# Substitutions in an antibody Fv against Bradyrhizobium japonicum ID483

The antibody covered an arginine-rich surface of ID483, a putative protein from Bradyrhizobium japonicum. The patch included the end of a helix, a proline-containing loop and strands bearing arginines and isoleucines.

Target sequence: MPKKAVKLPNGAVWASQKDAEAHFREIRDKFPPRNKIGPGPEFEDLLALLTLYDINWPAEESKIGSGVSYFETRINRTNGGRTIGFWVVRSDGTSLDFSFIKAIAWASRQS

Starting design: VH: QVQLQQSGTELKKPGASVKISCKATGYTFTGHWMEWIKQRPGHGLEWIGEIDPGKGETNYNENFKGKATFTANTSSNTVYMQLSSLTSEDSAVYYCARDFDNEFIDYWGQGTLVTVSA VL: DIVMTQSQKFMSTSVGDRVSVTCKASQNVKGVVAWYQEKPGQSPKTLIYSAILRASGVPDRFTGSASGTDFTLTITNVQSEDLAEYFCQQYSSYPLTFGGGTKLEIK

All structures and outcomes here were computed, so the verdicts reflect predictions rather than measured affinities. Antibody residues are marked HC (heavy chain) or LC (light chain), and unmarked residues belong to the target. Numbering is sequential along each chain. Each mutant was built on, and compared with, the best design so far.

1. HC N102D and LC S92L were made in the starting design, where HC N102 hydrogen-bonded through its backbone to R77 and LC S92 grazed R82. Predicted binding was improved, and both were kept. HC D102 formed a salt bridge with R77 and a backbone hydrogen bond to R82, and LC L92 packed against I84, although HC E50 lost its bridge to R82. Charge pairing, added hydrophobic contact or both may have helped.

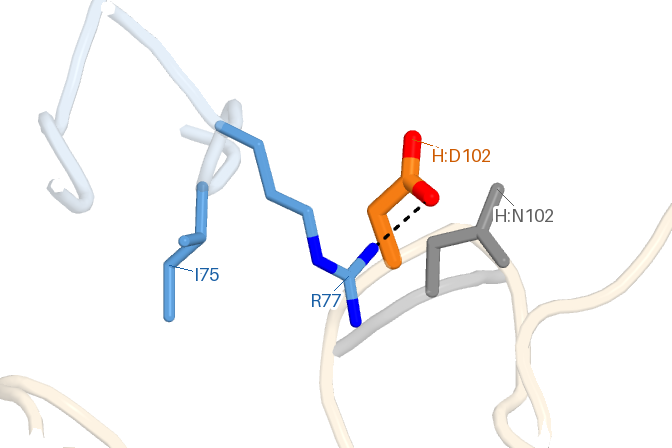
HC N102D near I75 and R77, with the old side chain gray, the new one orange and target residues blue. Throughout, dashed lines are the polar contacts of just the one model drawn; the discussion ignores those that don't recur across predictions.

2. LC K30T replaced a lysine that touched I84, paired with D29 and lay near the like-charged R28. LC Y91F altered a tyrosine that rested on I75 and bonded to R82 through its backbone. Computed binding went down sharply. The threonine could not keep the salt bridge, and the phenylalanine contacted R82 but left I75. Either loss could have contributed.

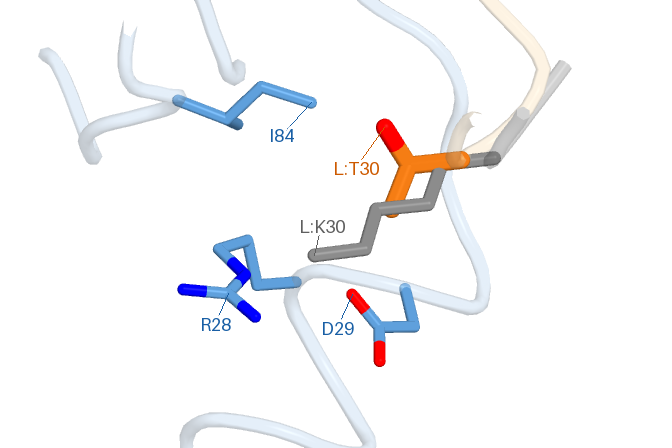
LC K30T beside R28, D29 and I84.

3. HC D101G removed a salt-bridge partner of R34, while LC G31R added a side chain where glycine had scarcely reached P32. The pair was predicted to boost binding and was carried forward. LC R31 lay against P32 and hydrogen-bonded to the backbone of K30, whereas HC G101 made little contact. A closer fit around the proline loop may have outweighed the lost bridge, especially as HC E103 still paired with R34.

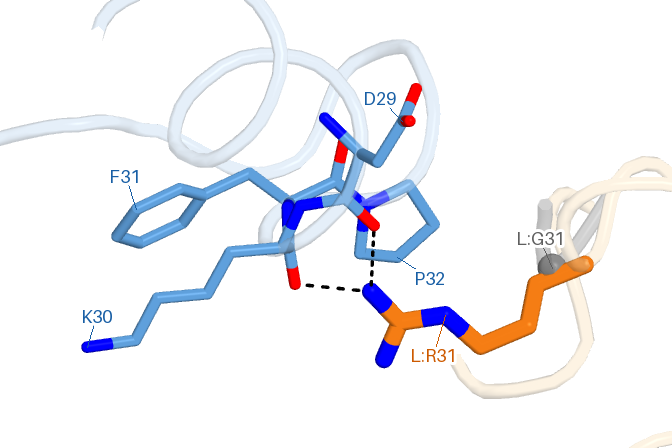
LC G31R with D29, K30, F31 and P32.

4. This mutant combined HC D99Q with LC R31Y, LC S93Y and LC Y94F. HC D99 had paired with R77, LC R31 had contacted K30 and P32, LC S93 had brushed R82, and LC Y94 had covered G80 to R82 while hydrogen-bonding to R77 and R82. Predicted binding was essentially unchanged, and the mutant was not kept. HC Q99 hydrogen-bonded to both arginines, LC Y31 met P32 and LC F94 stayed on G81 and R82, while LC Y93 found no lasting partner. These contacts perhaps offset the lost polar bonds, including the bridge from HC E35 to R77.

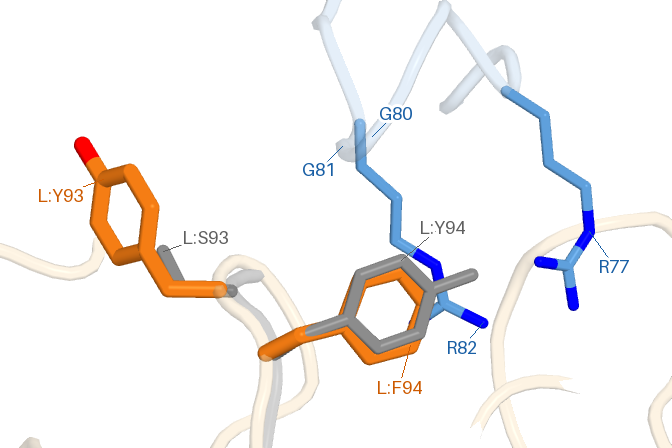
LC Y94F and LC S93Y near R77, G80, G81 and R82.

5. LC I52L changed a residue resting on P32, and LC Y94Q replaced the ring over G80, G81 and R82. Predicted binding was greatly reduced. Both new side chains only skimmed the target, and HC D102 lost its bridge to R77. Since phenylalanine had been tolerated at LC position 94, losing the flat aromatic surface was a plausible cause.

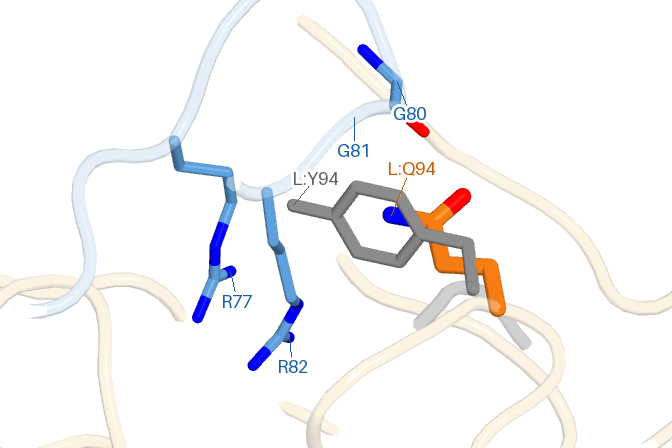
LC Y94Q with R77, G80, G81 and R82.

6. HC D102E, HC E103I, LC I52M and LC Y91Q came together. HC D102 had paired with R77, HC E103 had bonded to R34 and the I75 backbone, and the LC residues had touched P32 and I75, respectively. Computed binding went down. HC E102 bridged both R34 and R77, but HC I103 offered only packing, and the LC contacts with P32 and I75 at the changed positions disappeared. The new bridge apparently could not make up the difference.

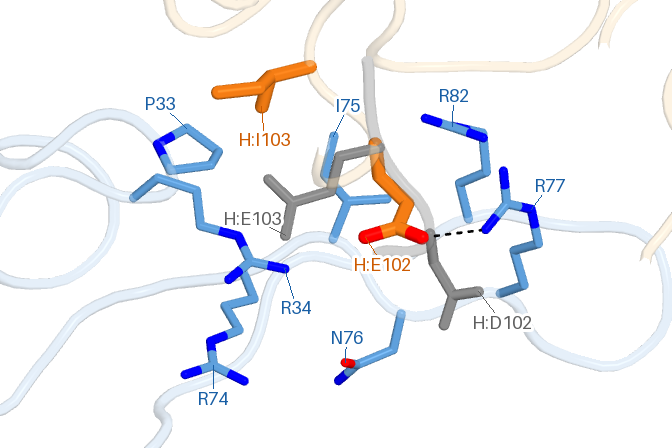
HC D102E and HC E103I among P33, R34, I75, R77 and R82.

7. HC D99S and HC F100Y altered contacts with R77 and R34, respectively. Alongside them, LC R31G removed the side chain on K30 and P32, and LC L53R replaced a leucine on R34 and N35. The set was predicted to diminish binding greatly. HC S99 hydrogen-bonded to R77 and HC Y100 stayed on R34, but LC G31 lost contact, and LC R53 traded packing for a bond to the R34 backbone. A looser hold on the proline loop probably contributed.

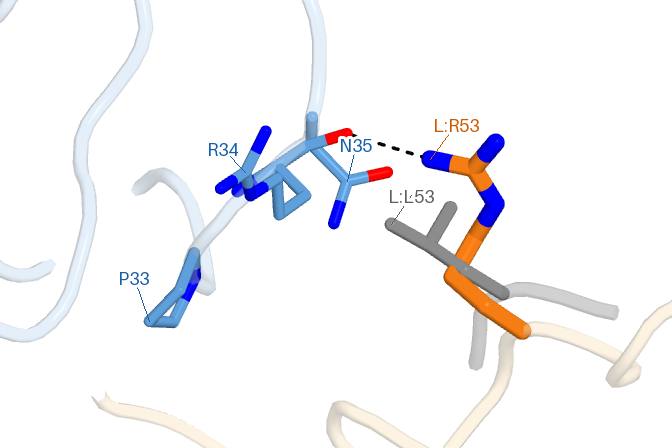
LC L53R beside P33, R34 and N35.

8. HC W33E and LC Y49Q replaced aromatic residues lying against R77 and R34, respectively, the latter from the framework. Computed binding fell steeply. HC E33 gained a salt bridge to R77, but HC E35 and HC D99 lost theirs, and LC Q49 hardly reached the target. Aromatic packing may have been worth more than another acid in an already acidic pocket.

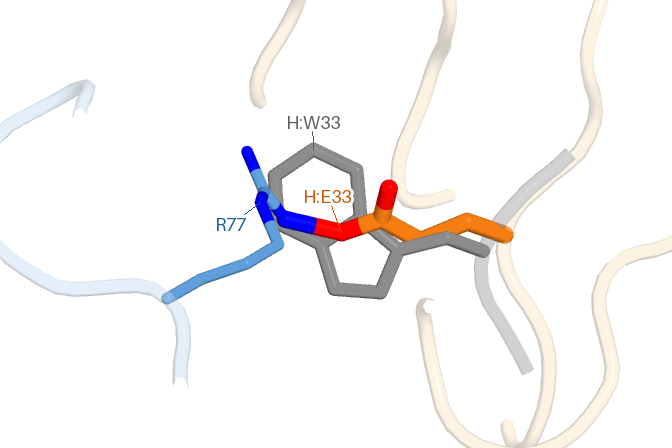
HC W33E next to R77.

9. HC F100E replaced a ring on R34, and HC D102E lengthened an acid paired with R77. Predicted binding was reduced. Neither glutamate formed a salt bridge: HC E100 had no stable contact, and HC E102 made only a backbone bond to R77. Negative charge seemed useful only where geometry let it reach an arginine.

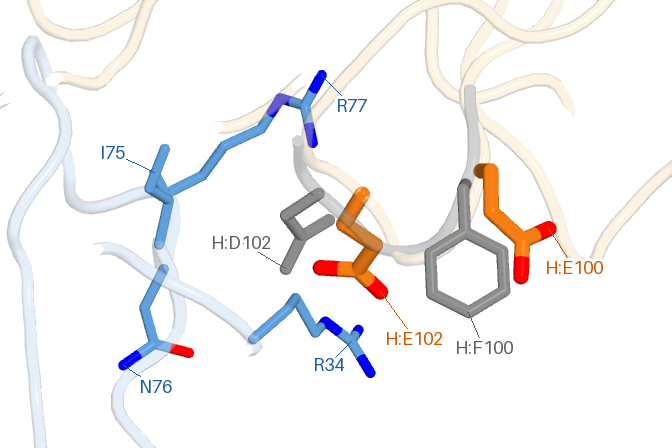
HC D102E and HC F100E with R34, I75, N76 and R77.

10. LC R31K, LC S50D and LC L53I changed residues that had contacted K30 and the loop from P32 to N35, while LC Y94F removed a hydroxyl near R77 and R82. Computed binding dropped a long way. The antibody could not be placed reliably on the target, so no contacts could explain the result.

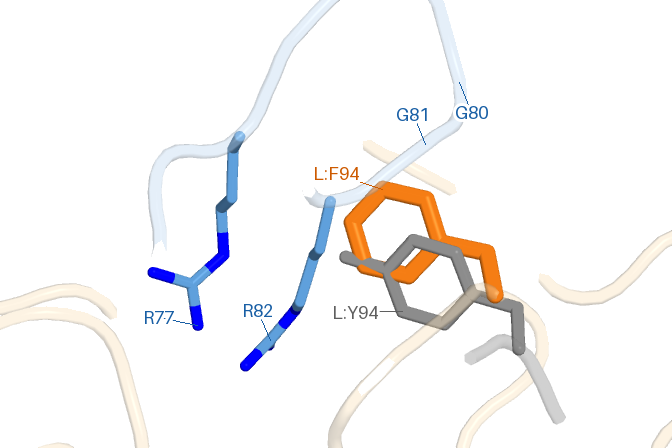
LC Y94F shown with R77, G80, G81 and R82.

11. LC V32A shortened a side chain touching P33 and I75, and LC L96F enlarged one touching R82. This pair was predicted to diminish binding severely. Alanine barely reached I75, phenylalanine remained on R82, and LC R31 lost its bond to K30. A gap at one position or added bulk at the other may have shifted the fit.

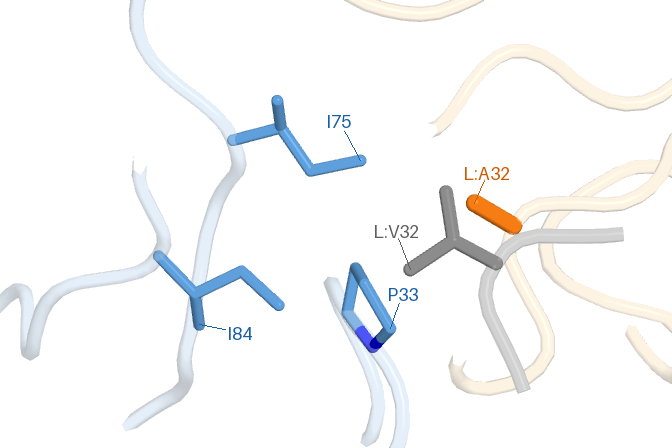
LC V32A near P33, I75 and I84.

12. HC D102R reversed a charge paired with R77, and LC Y91A removed the ring on I75. Predicted binding was much reduced. No dependable model of the complex emerged, leaving charge repulsion and lost packing as reasonable guesses only.

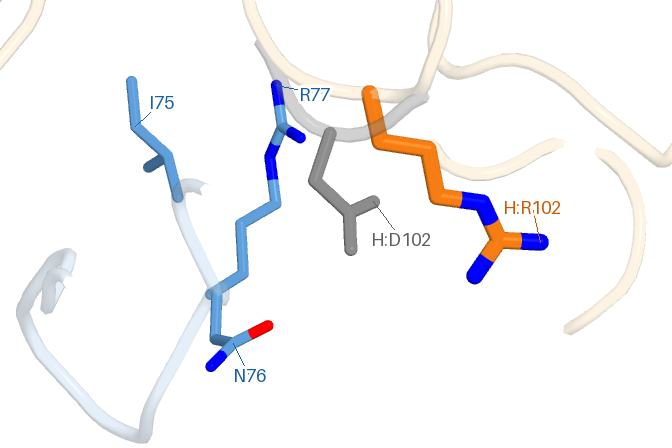
HC D102R shown with I75, N76 and R77.

13. LC Y49L and LC Y91F replaced the tyrosines against R34 and I75, respectively. Computed binding went far down. LC F91 preserved both the I75 packing and the backbone bond to R82, whereas LC L49 lost contact and LC I52 left P32. That suggested a role for the framework tyrosine, although LC Y91F, also present in mutant 2, could not be cleared.

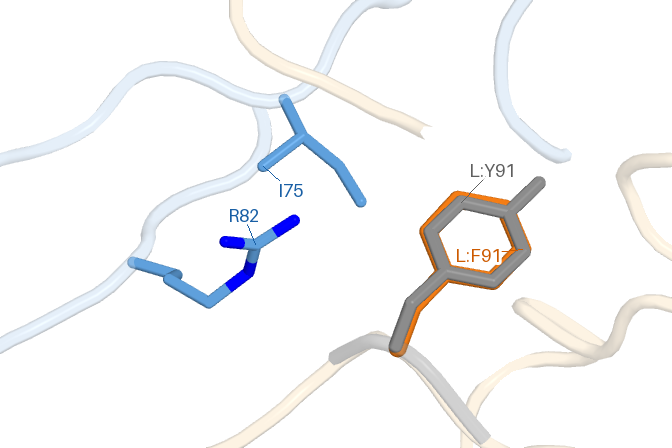
LC Y91F beside I75 and R82.

14. LC R31K exchanged the basic residue on K30 and P32, and LC Y91P replaced the tyrosine on I75. A large fall in predicted binding followed. Lysine reproduced the arginine's contacts, but proline lost I75, and HC F100 came off R34. The proline, smaller than tyrosine and restrictive to the backbone, was the likelier cause.

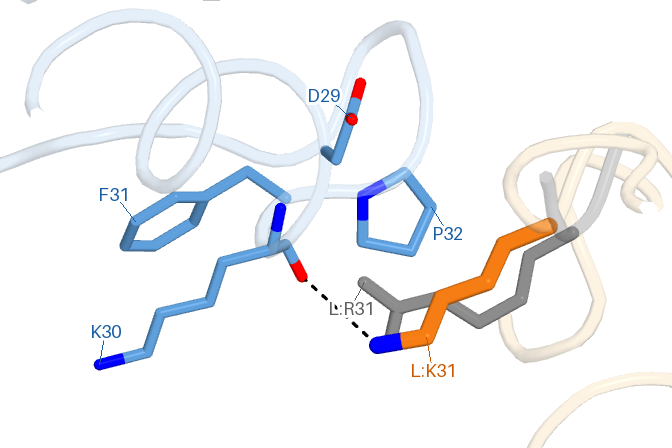
LC R31K with D29, K30, F31 and P32.

15. HC F100I changed the ring on R34, and HC G101R replaced a glycine that had lightly touched R34 and R77. Predicted binding was reduced. Isoleucine made no lasting contact, and the new arginine sat against R34. Lost packing and repulsion between like charges were both plausible reasons.

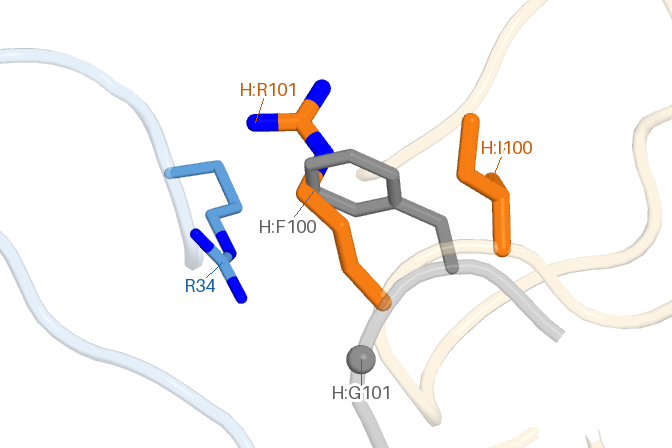
HC G101R and HC F100I near R34.

16. HC F100S removed the same ring from R34, while LC S93T altered a residue at the fringe of R82. Computed binding went down. Neither new residue held a contact, and the nearby acids rearranged, with HC D102 switching from R77 to R34. The phenylalanine may have helped to organize this HC loop.

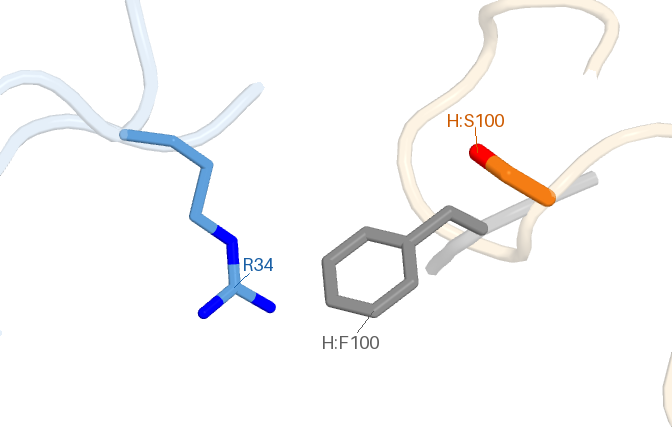
HC F100S next to R34.

17. HC D102I replaced an acid paired with R77, and LC L53K replaced the leucine on R34 and N35. Together they were predicted to diminish binding greatly. Isoleucine still touched R77 but could not pair with it, and the bridges from HC E35 and HC D99 also vanished. Lysine kept only N35. Removing an acid while adding a base probably suited this positive surface poorly.

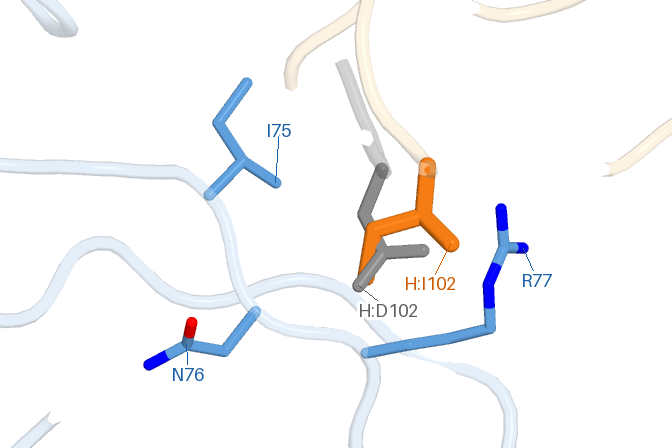
HC D102I with I75, N76 and R77.

18. LC V29I, LC K30L, LC R31Y and LC L96N were combined. LC V29 had made no stable contact, LC K30 had touched I84 near R28, LC R31 had contacted K30 and P32, and LC L96 had leaned on R82. Predicted binding was improved, and all were kept. LC L30 packed against D29, LC Y31 covered P32 and LC N96 hydrogen-bonded to R82, while LC I29 stayed off the target. Relief of repulsion near R28 and the new hydrogen bond may have helped, though no substitution was tested alone.

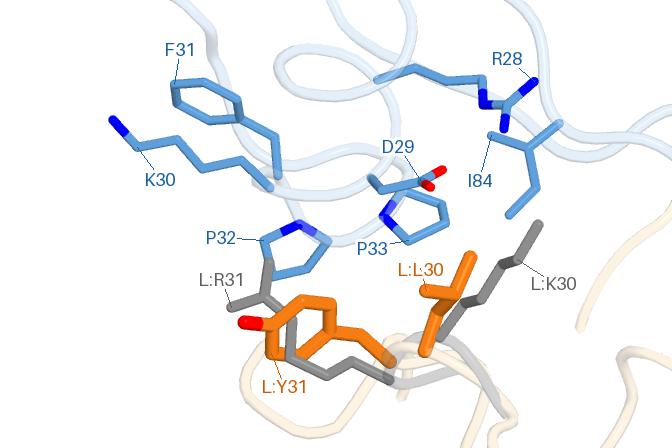
LC R31Y and LC K30L near R28, D29, P32 and I84.

Mutant 18 was the best design overall, with a confidently modelled interface and far better predicted binding than the start. It carried HC D101G, HC N102D, LC V29I, LC K30L, LC G31Y, LC S92L and LC L96N.

Final design: VH: QVQLQQSGTELKKPGASVKISCKATGYTFTGHWMEWIKQRPGHGLEWIGEIDPGKGETNYNENFKGKATFTANTSSNTVYMQLSSLTSEDSAVYYCARDFGDEFIDYWGQGTLVTVSA VL: DIVMTQSQKFMSTSVGDRVSVTCKASQNILYVVAWYQEKPGQSPKTLIYSAILRASGVPDRFTGSASGTDFTLTITNVQSEDLAEYFCQQYLSYPNTFGGGTKLEIK

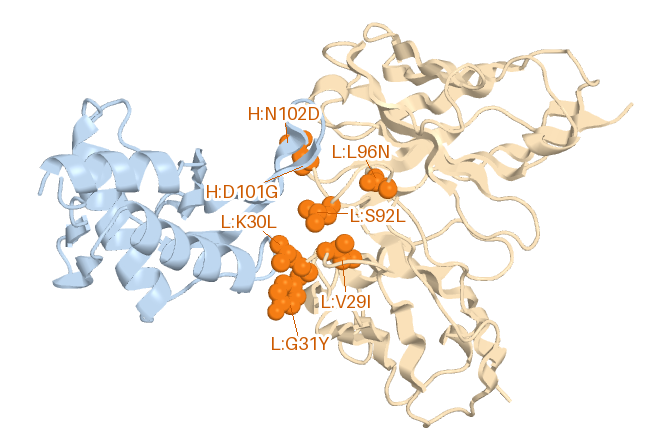
The final complex, with the target pale blue, the antibody pale orange and side chains that differ from the start as orange spheres.

The predictions favored well-placed acids and aromatic rings around the target's arginines. R77 was held by HC E35, HC E50, HC D99 and HC D102 beside HC W33, while R34 was held by HC E103 with HC F100, LC Y49 and LC L53. Around R82, they favored an aromatic ring at LC position 94 and polar partners such as LC N96. Nonpolar patches were matched by LC Y91 and LC V32 on I75, LC L92 on I84, and a large side chain at LC position 31 on P32.

Because substitutions always came in groups, these preferences remained inferences. The predictions argued against stripping the aromatic rings, replacing LC Y91, putting positive charge beside R34 or R77, and adding acids at the expense of packing.